User: Which surface of UPF0250 protein CMD83_07150, from a Gammaproteobacteria bacterium, does this antibody Fv cover?

Target: MADDEAPRIEFPCDYPIKVIGDAVPDFLEQVVAIVRTYDDSLTAERITERDSRKGNYRSVTMRVHVLSEAQLQPMFNELKAISAVRMVL

Starting Fv: VH: EVQLQQSGPELVKPGASVKISCKASGYDVTFYGMNWMKQSPEKSLEWIGEILFIFGSTTDNQKFKAKATLTVDKSSSTAYMQLKSLTSEDSAVYYCARLSGYYWGQGTSVTVSS VL: DIVLTQSPASLAVSLGQRATISCRASESFGEPHGPLFQWYQQKPGQPPKVLIYAASTLQSGVPARFSGSGSGTDFSLNIHPVEEDDIAMYFCQQSRKYPVTFGGGTKLEIK

The two are predicted to dock like this:
Amino acid sequence: MADDEAPRIEFPCDYPIKVIGDAVPDFLEQVVAIVRTYDDSLTAERITERDSRKGNYRSVTMRVHVLSEAQLQPMFNELKAISAVRMVL
Amino acid sequence: EVQLQQSGPELVKPGASVKISCKASGYDVTFYGMNWMKQSPEKSLEWIGEILFIFGSTTDNQKFKAKATLTVDKSSSTAYMQLKSLTSEDSAVYYCARLSGYYWGQGTSVTVSS
Amino acid sequence: DIVLTQSPASLAVSLGQRATISCRASESFGEPHGPLFQWYQQKPGQPPKVLIYAASTLQSGVPARFSGSGSGTDFSLNIHPVEEDDIAMYFCQQSRKYPVTFGGGTKLEIK
């Protein structure tokens, strides 16, 4: 019988991060500026940006190369501090 | 140093089109937007729209949606604005700007002859 | 659209005195972390130059005699002491909500 184990994330990995906020000019630039201090290899093909149906909200989804679990909380804190950001997932 | 260099003055006939360029230098344009503004002779400023280099996607002021078309050429770090069906009311100075950091081009005067 | 109403439309001030320019927004921006609100100076034949960003933060290289204040719907630019180099047009701008909008401008003159 195979043992069941809880899934876990092993680092380094490409970690999915979604940043949701108000649709303002420079939203992408502000998000990417922070993420690139943690992952300087971030490129356009790992990023998507979408607006809500009414255009009031904007999300940026990234696959970020994260070296350790310890990097996540500081990066999330910096992203949450962006004026337009409402949620980081 | 960040610089935005716009194309030179345009003198055009009513009904024609004009395409204004804005060449960016001193930074990687990939993750930035380029914004366009119109300044009328009465000195009021109006935002036309924003285009992102990374995707070519725009956020447009509804007032200018039928008048202006924004495009980018990422390989040359150049943004473009095409104004069509020109009338005397389109005579103005047009600016490109990177609003992150508040960098403005020198302006492009468009004069539509009556 | 957020309408920005500047007052006065023109202002004449003696050298060394205080100039105050007001900008009133048609609605609060509703920002979670602070206003995206700027003041620009524009001299003839030149593009706008930012003086103040985030309502009250002085841009690098701008003299300390410029200051900005305000929140919600009411914002002010102060110039004290006024110098001859300050003869220009001044614009407020919000960049919190699309479309980006500007005030109608204030012409500052020396009397």
């Amino acid at each position: 019988m195979a043992d069941d184990e809880a899934p876990r994330i092993e680092f380094p990995c490409d970690y999915p991060i979604k940043v949701i906020g108000d649709a303002v000019p420079d939203f992408l630039e502000q998000v990417v500026a922070i993420v690139r201090t943690y992952d300087d290899s971030l490129t356009a093909e790992r990023i998507t940006e979408r607006d809500s149906r009414k255009g009031n909200y904007r999300s940026v989804t990234m696959r970020v190369h994260v070296l350790s679990e310890a990097q996540l909380q500081p990066m999330f804190n910096e992203l949450k501090a962006i004026s337009a950001v409402r949620m980081v997932l | 140093e960040v610089q935005l260099q716009q194309s030179g003055p345009e003198l055009v006939k009513p009904g024609a089109s004009v395409k204004i360029s804005c060449k960016a230098s001193g930074y990687d344009v990939t993750f930035y937007g380029m914004n366009w503004m119109k300044q009328s002779p009465e000195k009021s400023l109006e935002w036309i729209g924003e285009i992102l280099f990374i995707f070519g996607s725009t956020t447009d002021n509804q007032k200018f949606k039928a008048k202006a078309t924004l495009t980018v050429d990422k390989s040359s770090s150049t943004a473009y604005m095409q104004l069509k069906s020109l009338t005397s009311e389109d005579s103005a100075v047009y600016y490109c700007a990177r609003l992150s950091g508040y960098y403005w081009g020198q302006g492009t005067s468009v004069t539509v002859s009556s | 659209d957020i309408v920005l109403t500047q007052s006065p439309a023109s202002l004449a001030v003696s050298l060394g005195q205080r100039a105050t320019i007001s900008c009133r927004a048609s609605e609060s921006f509703g920002e979670p972390h602070g206003p995206l609100f700027q003041w620009y100076q524009q001299k003839p034949g030149q593009p706008p130059k930012v003086l103040i960003y985030a309502a009250s933060t002085l841009q690098s290289g701008v003299p300390a005699r410029f200051s900005g204040s305000g929140s919600g719907t009411d914002f002010s630019l102060n110039i004290h002491p006024v110098e001859e180099d300050d003869i220009a047009m001044y614009f407020c701008q919000q960049s919190r909500k699309y479309p980006v909008t500007f005030g109608g401008g204030t012409k500052l003159e020396i009397k």

Expert: The modelled site spans helix, strand and loop, mixing charged and nonpolar side chains, though the starting Fv has no reliable placement. Every structure and outcome here is computed, not measured.

Numbering runs sequentially along each chain. Binder residues carry VH or VL, and all others are the target's. Each variant is compared with the parent, the best design so far, and only improvements carry forward.

User: What about valine in place of VH Glu50 and methionine in place of VL His33?

Expert: Neither original residue has a known partner. The variant is predicted to bind worse. It too lacks a dependable placement, so contacts cannot say why.

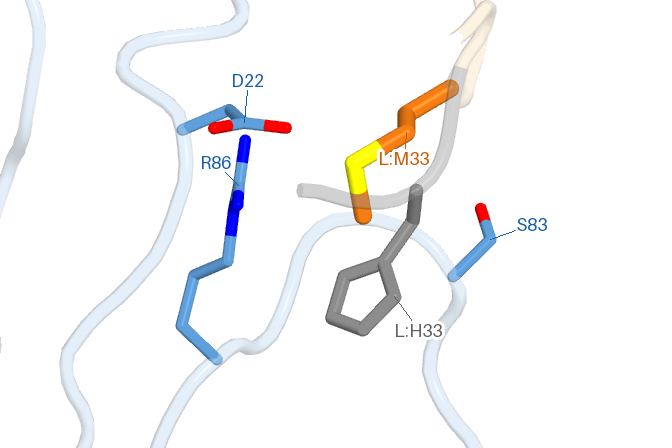
Methionine in place of VL His33 near Asp22, Ser83 and Arg86, with the old binder overlaid on the new pose, the old side chain gray, the new orange and target residues blue. Only one of the repeated predictions is pictured each time, with dashes for its possible hydrogen bonds; the description keeps to bonds found in a majority of the models.

User: And isoleucine in place of VL Pro32, with valine in place of VL Ser95?

Expert: The parent's contacts are again unknown. This pair is expected to reduce affinity, with no trustworthy structure to explain it.

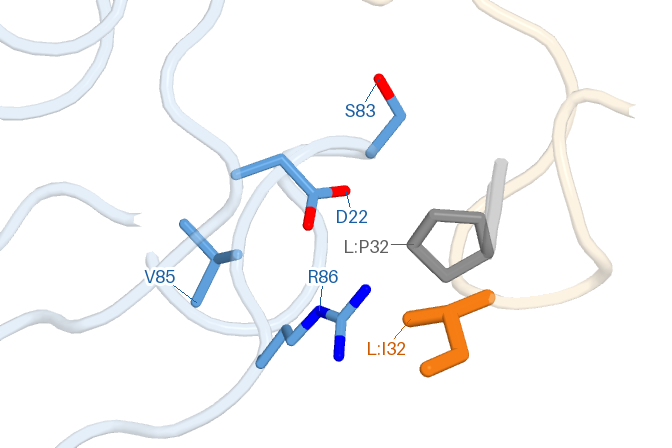
Isoleucine in place of VL Pro32, near Asp22, Ser83 and Arg86.

User: What does lysine in place of VH Leu52 do?

Expert: The leucine has no assignable contacts. Lysine is predicted to bind better and is kept. The Fv now settles into position, with the lysine lying against Glu49 in a salt bridge. That attraction probably outweighs repulsion from nearby Arg58.

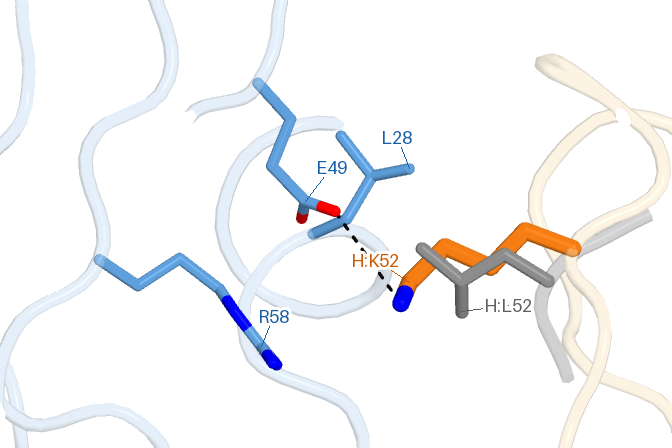
Lysine in place of VH Leu52, with Leu28, Glu49 and Arg58.

User: How about methionine in place of VL Arg96 and tryptophan in place of VL Tyr98?

Expert: The arginine grazes Asp22, Ala23 and Val24, while the tyrosine rests on Pro25 and Arg58. By the model, this variant is far less likely to bind. Its placement becomes uncertain. Tryptophan may be too bulky, but either replacement could be responsible.

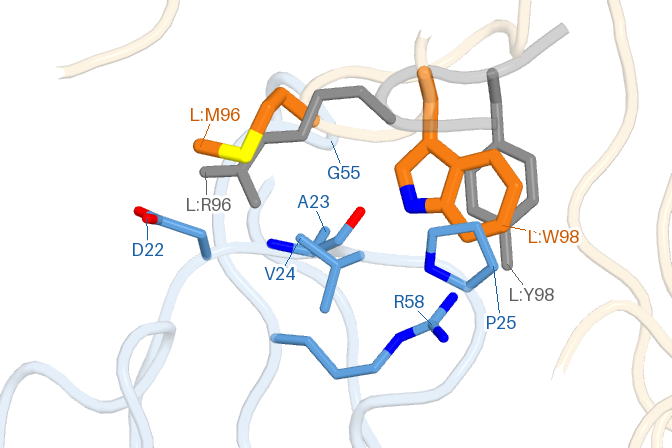
Methionine in place of VL Arg96 and tryptophan in place of VL Tyr98, near Asp22, Pro25 and Arg58.

User: And tyrosine in place of VL His33, with leucine in place of VL Arg96?

Expert: The histidine sits against Ser83, and the arginine skims Asp22 through Val24. The pair is expected to reduce affinity sharply. No reliable complex emerges, leaving the cause open.

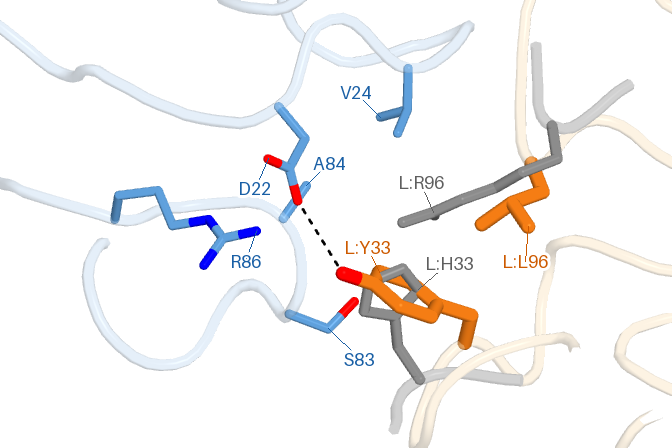
Tyrosine in place of VL His33 and leucine in place of VL Arg96, near Asp22, Val24 and Ser83.

User: What about isoleucine in place of VH Lys52 and lysine in place of VH Ser100?

Expert: VH Lys52 pairs with Glu49, and the serine hydrogen-bonds to Glu29. The variant is predicted to bind much worse and has no settled position. Losing the salt bridge is a plausible cause, though the second replacement may contribute.

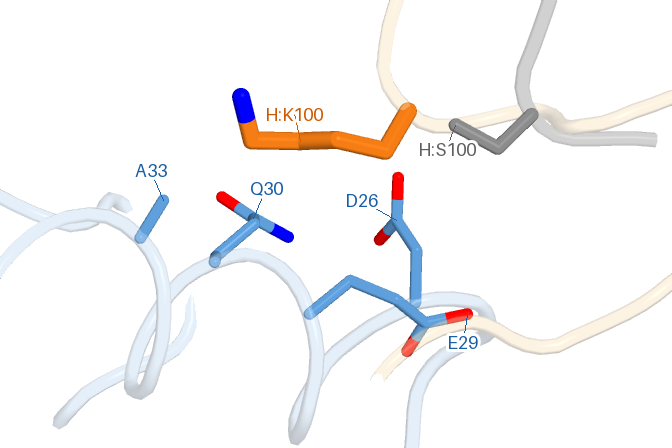
Lysine in place of VH Ser100, near Asp26, Glu29 and Gln30.

User: What happens with isoleucine in place of VH Thr30 and tyrosine in place of VL Leu36?

Expert: Neither old residue touches the target consistently. Together the replacements are expected to enhance affinity, and both stay. The tyrosine meets Val24 and hydrogen-bonds to Ser83, while the isoleucine brushes Ala44. These additions seem to outweigh losses elsewhere, including the hydrogen bond from VH Ser100 to Glu29.

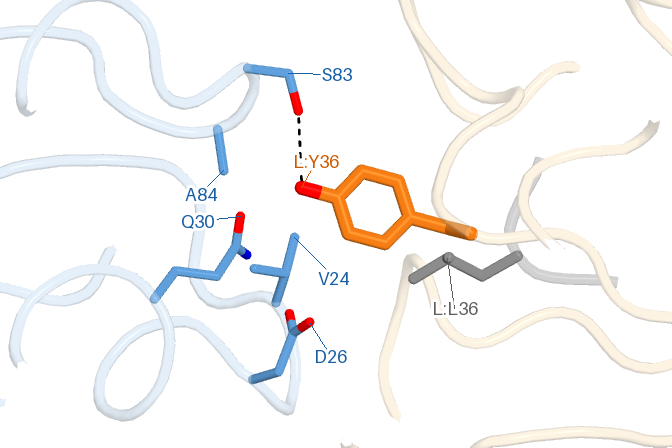
Tyrosine in place of VL Leu36, with Val24, Gln30 and Ser83.

User: And threonine in place of VH Ile30, with phenylalanine in place of VH Tyr32?

Expert: The isoleucine only just reaches Ala44, and the tyrosine lies against Glu29. Predicted binding is about the same, so the parent stays. Both contacts persist, suggesting that neither isoleucine's extra bulk nor this tyrosine's hydroxyl matters much.

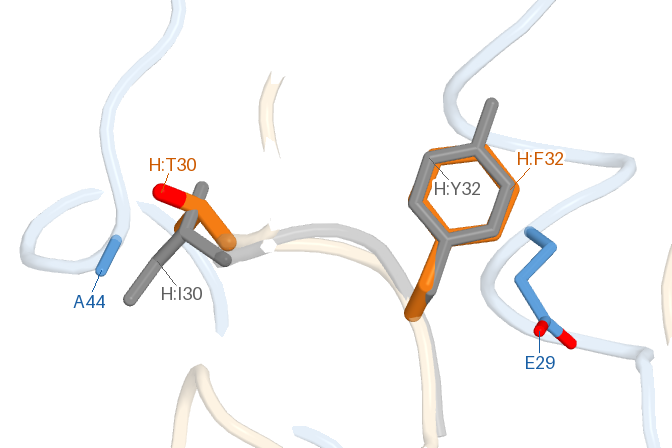
Threonine in place of VH Ile30 and phenylalanine in place of VH Tyr32, with Glu29 and Ala44.

User: How about arginine in place of VH Ser100 and serine in place of VL Pro32?

Expert: VH Ser100 touches Glu29, and the proline grazes Ser83. The model makes this variant more likely to bind, and it becomes the parent. Arginine extends across Asp26, Glu29 and Gln30, forming a salt bridge with Asp26, while the new serine still grazes Ser83. A long, positive side chain plausibly suits this acidic patch, although its effect is not isolated.

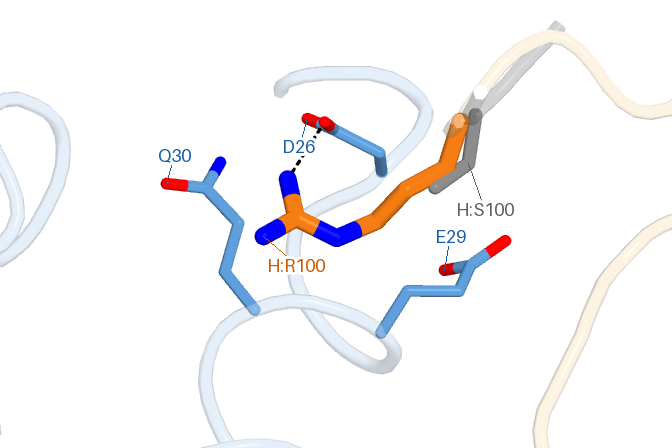
Arginine in place of VH Ser100, with Asp26, Glu29 and Gln30.

User: What about lysine in place of VL Arg96 and leucine in place of VL Tyr98?

Expert: The arginine now has a salt bridge to Asp22 and touches Val24. The tyrosine rests on Pro25 and Arg58, hydrogen-bonding to Arg58 and the Pro25 backbone. Much worse binding is predicted. Lysine keeps the bridge but approaches positively charged Arg86, and leucine contacts Ala23 and Pro25 without either hydrogen bond. Both changes could hurt.

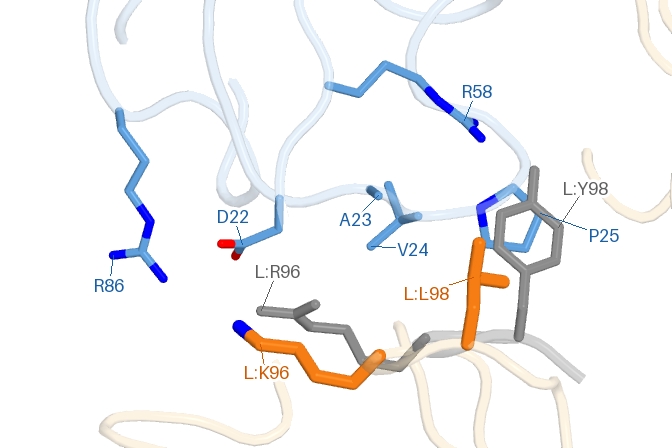
Lysine in place of VL Arg96 and leucine in place of VL Tyr98, with Asp22, Pro25, Arg58 and Arg86.

User: And alanine in place of VH Gly33?

Expert: The glycine's backbone hydrogen-bonds to Glu29. Alanine is expected to enhance affinity and carries forward. The bond remains and VH Ile30 settles onto Ala44, though some packing elsewhere is lost. Being less flexible than glycine, alanine may steady the loop.

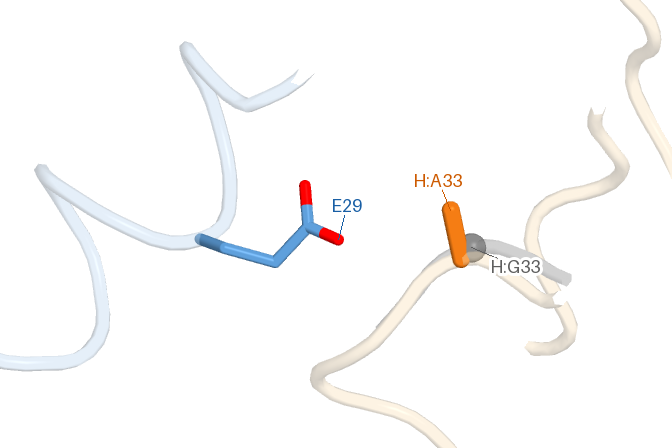
Alanine in place of VH Gly33, with Glu29.

User: What comes of threonine in place of VH Ser57 and leucine in place of VL Arg96?

Expert: The serine has no lasting contact, while the arginine pairs with Asp22 and touches Val24. Expected affinity is essentially unchanged, so neither replacement is kept. Threonine finds no steady partner, and leucine only skims Ala23 through Pro25. The Asp22 bridge seems dispensable here, perhaps offset by VL Tyr36 settling against Val24 and Ser83.

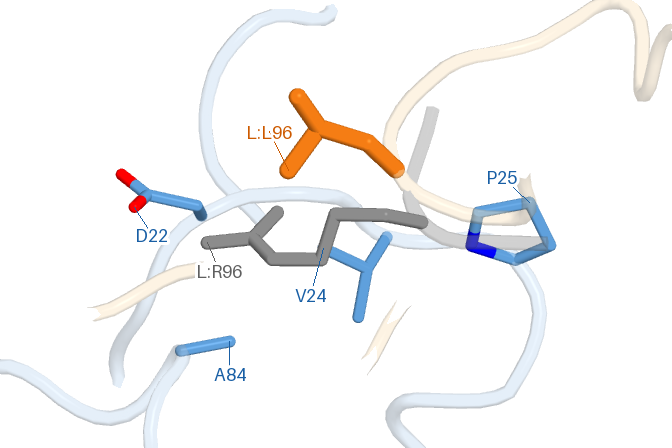
Leucine in place of VL Arg96, with Asp22, Val24 and Pro25.

User: How about glutamine in place of VL Pro35 and isoleucine in place of VL Val100?

Expert: The proline has no regular partner, and the valine sits on Pro25. This variant is predicted to bind better and becomes the parent. Glutamine hydrogen-bonds to Ser83 and isoleucine stays on Pro25, while VH Arg100 loses its Asp26 bridge. The gain could reflect the new bond, a snugger nonpolar fit, or both.

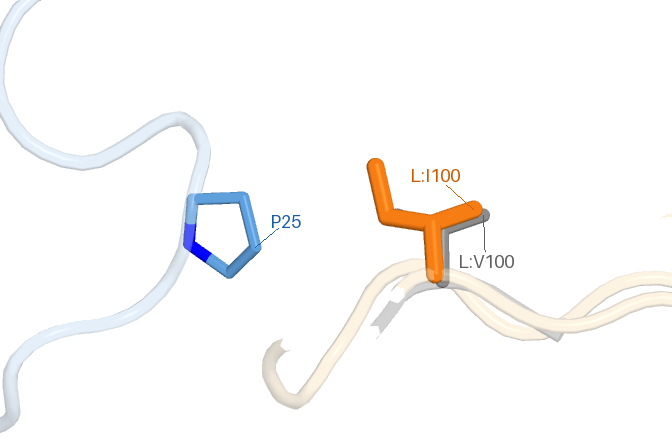
Isoleucine in place of VL Val100, with Pro25.

User: And aspartate in place of VH Ile54, with methionine in place of VH Phe55?

Expert: The isoleucine presses on Ala44 and Ile47, and the phenylalanine covers Ile47, Thr48 and Glu49. Binding becomes far less likely, by the model, and the Fv has no dependable placement. A charge against nonpolar residues is probably costly, as losing the ring may be.

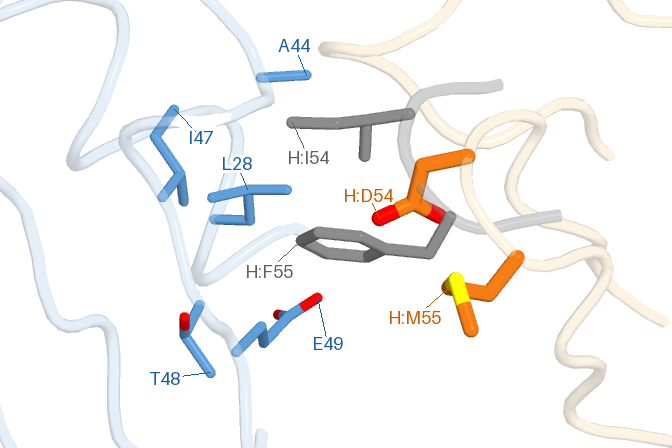
Aspartate in place of VH Ile54 and methionine in place of VH Phe55, near Ala44, Ile47 and Glu49.

User: What about threonine in place of VH Tyr32 and phenylalanine in place of VL Tyr98?

Expert: VH Tyr32 contacts Glu29, while VL Tyr98 lies on Pro25 and Arg58 and hydrogen-bonds to the latter. The pair is expected to reduce affinity greatly. Threonine still touches Glu29, but its loop loses contacts with Leu42 and Ala44 and the backbone bond to Glu29. Phenylalanine keeps Pro25 but leaves Arg58. Either loss could matter, despite new VH contacts with Arg58.

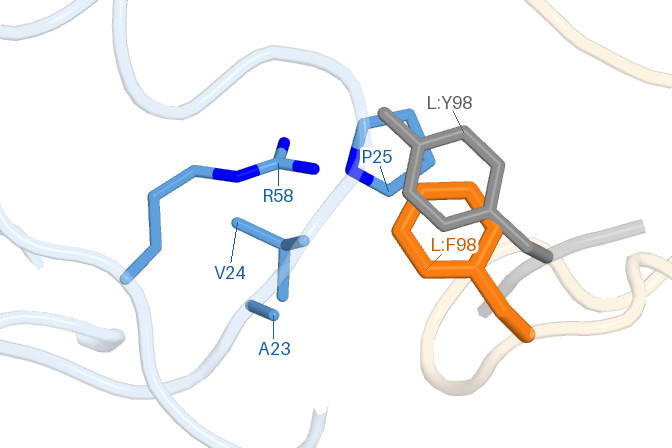
Phenylalanine in place of VL Tyr98, with Ala23, Val24, Pro25 and Arg58.

User: What does proline in place of VH Tyr32 do?

Expert: The tyrosine leans on Glu29. With proline, the Fv is predicted to bind far worse. That contact survives and VH Asp28 gains a salt bridge to Arg36, but VH Ile30 leaves Ala44 and VH Phe31 leaves Leu42. The threonine variant shares those losses, so an aromatic ring here may support the loop.

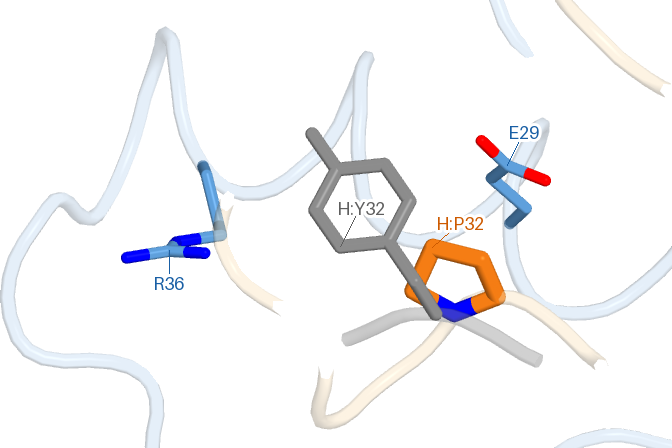
Proline in place of VH Tyr32, with Glu29 and Arg36.

User: And isoleucine in place of VL Tyr98, with valine in place of VL Ile100?

Expert: Both old residues rest on Pro25, and the tyrosine also holds Arg58. The model makes this variant much less likely to bind. Valine retains Pro25, but the new isoleucine merely brushes Ala23, Pro25 and Arg58. Losing tyrosine's ring and hydroxyl is the likelier cause.

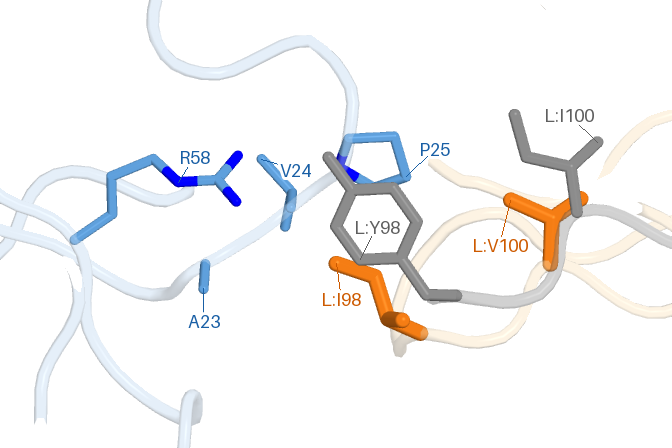
Isoleucine in place of VL Tyr98 and valine in place of VL Ile100, with Pro25 and Arg58.

User: How about tyrosine in place of VH Ile54?

Expert: The isoleucine fits against Ala44 and Ile47. This replacement is expected to reduce affinity steeply. Tyrosine touches Ala44 and Glu45 but loses Ile47, suggesting that the ring fits poorly. VH Arg100 regains its Asp26 bridge, apparently without compensating.

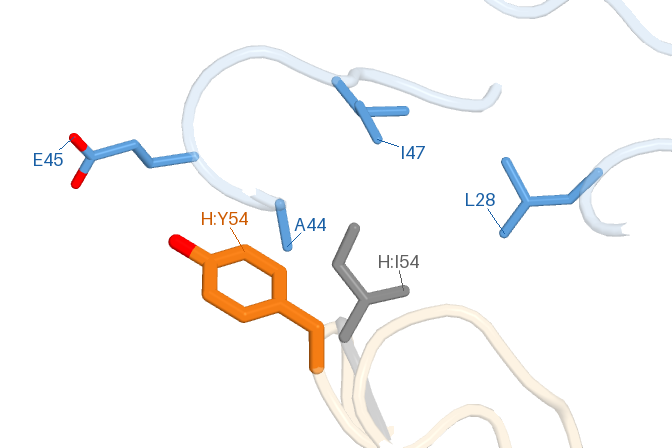
Tyrosine in place of VH Ile54, with Ala44, Glu45 and Ile47.

User: Which design is best overall?

Expert: It carries VH Ile30, VH Ala33, VH Lys52 and VH Arg100, with VL Ser32, VL Gln35, VL Tyr36 and VL Ile100. It is predicted to bind far better than the start, with a confidently modelled interface.

Final Fv: VH: EVQLQQSGPELVKPGASVKISCKASGYDVIFYAMNWMKQSPEKSLEWIGEIKFIFGSTTDNQKFKAKATLTVDKSSSTAYMQLKSLTSEDSAVYYCARLRGYYWGQGTSVTVSS VL: DIVLTQSPASLAVSLGQRATISCRASESFGESHGQYFQWYQQKPGQPPKVLIYAASTLQSGVPARFSGSGSGTDFSLNIHPVEEDDIAMYFCQQSRKYPITFGGGTKLEIK

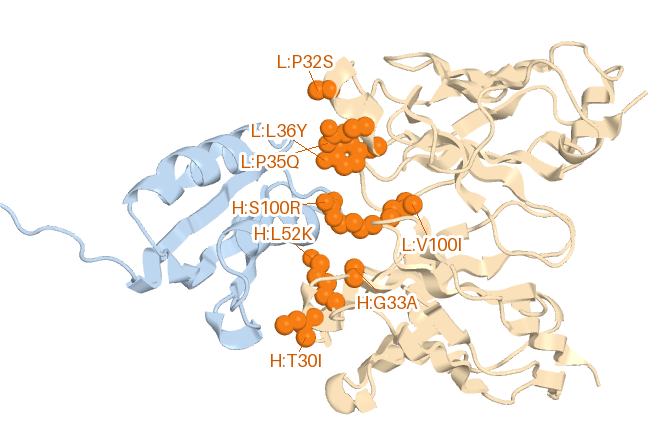
The final complex, with the target pale blue, the binder pale orange and side chains that differ from the start as orange spheres.

User: What does this target want from a binder?

Expert: The predictions favor nonpolar cover around Ile47, supplied by VH Phe31, VH Ile54 and VH Phe55, beside a positive VH Lys52 facing Glu49. Around Glu29 they favor an aromatic ring at VH position 32, the backbone bond of VH Ala33 and, less certainly, the long reach of VH Arg100.

VL Tyr98 and VL Ile100 cover Pro25, with the tyrosine also bonding to Arg58. VL Tyr36 lies on Val24 and now hydrogen-bonds to Gln30, while polar VL Gln35 reaches Ser83.

They argue against aspartate or tyrosine at VH position 54, proline or threonine at VH position 32, and giving up VH Lys52 or VL Tyr98, though much of that evidence comes from paired replacements. Salt bridges to Asp22 and Asp26 appear optional, and extra ones do not seem to make up for lost packing.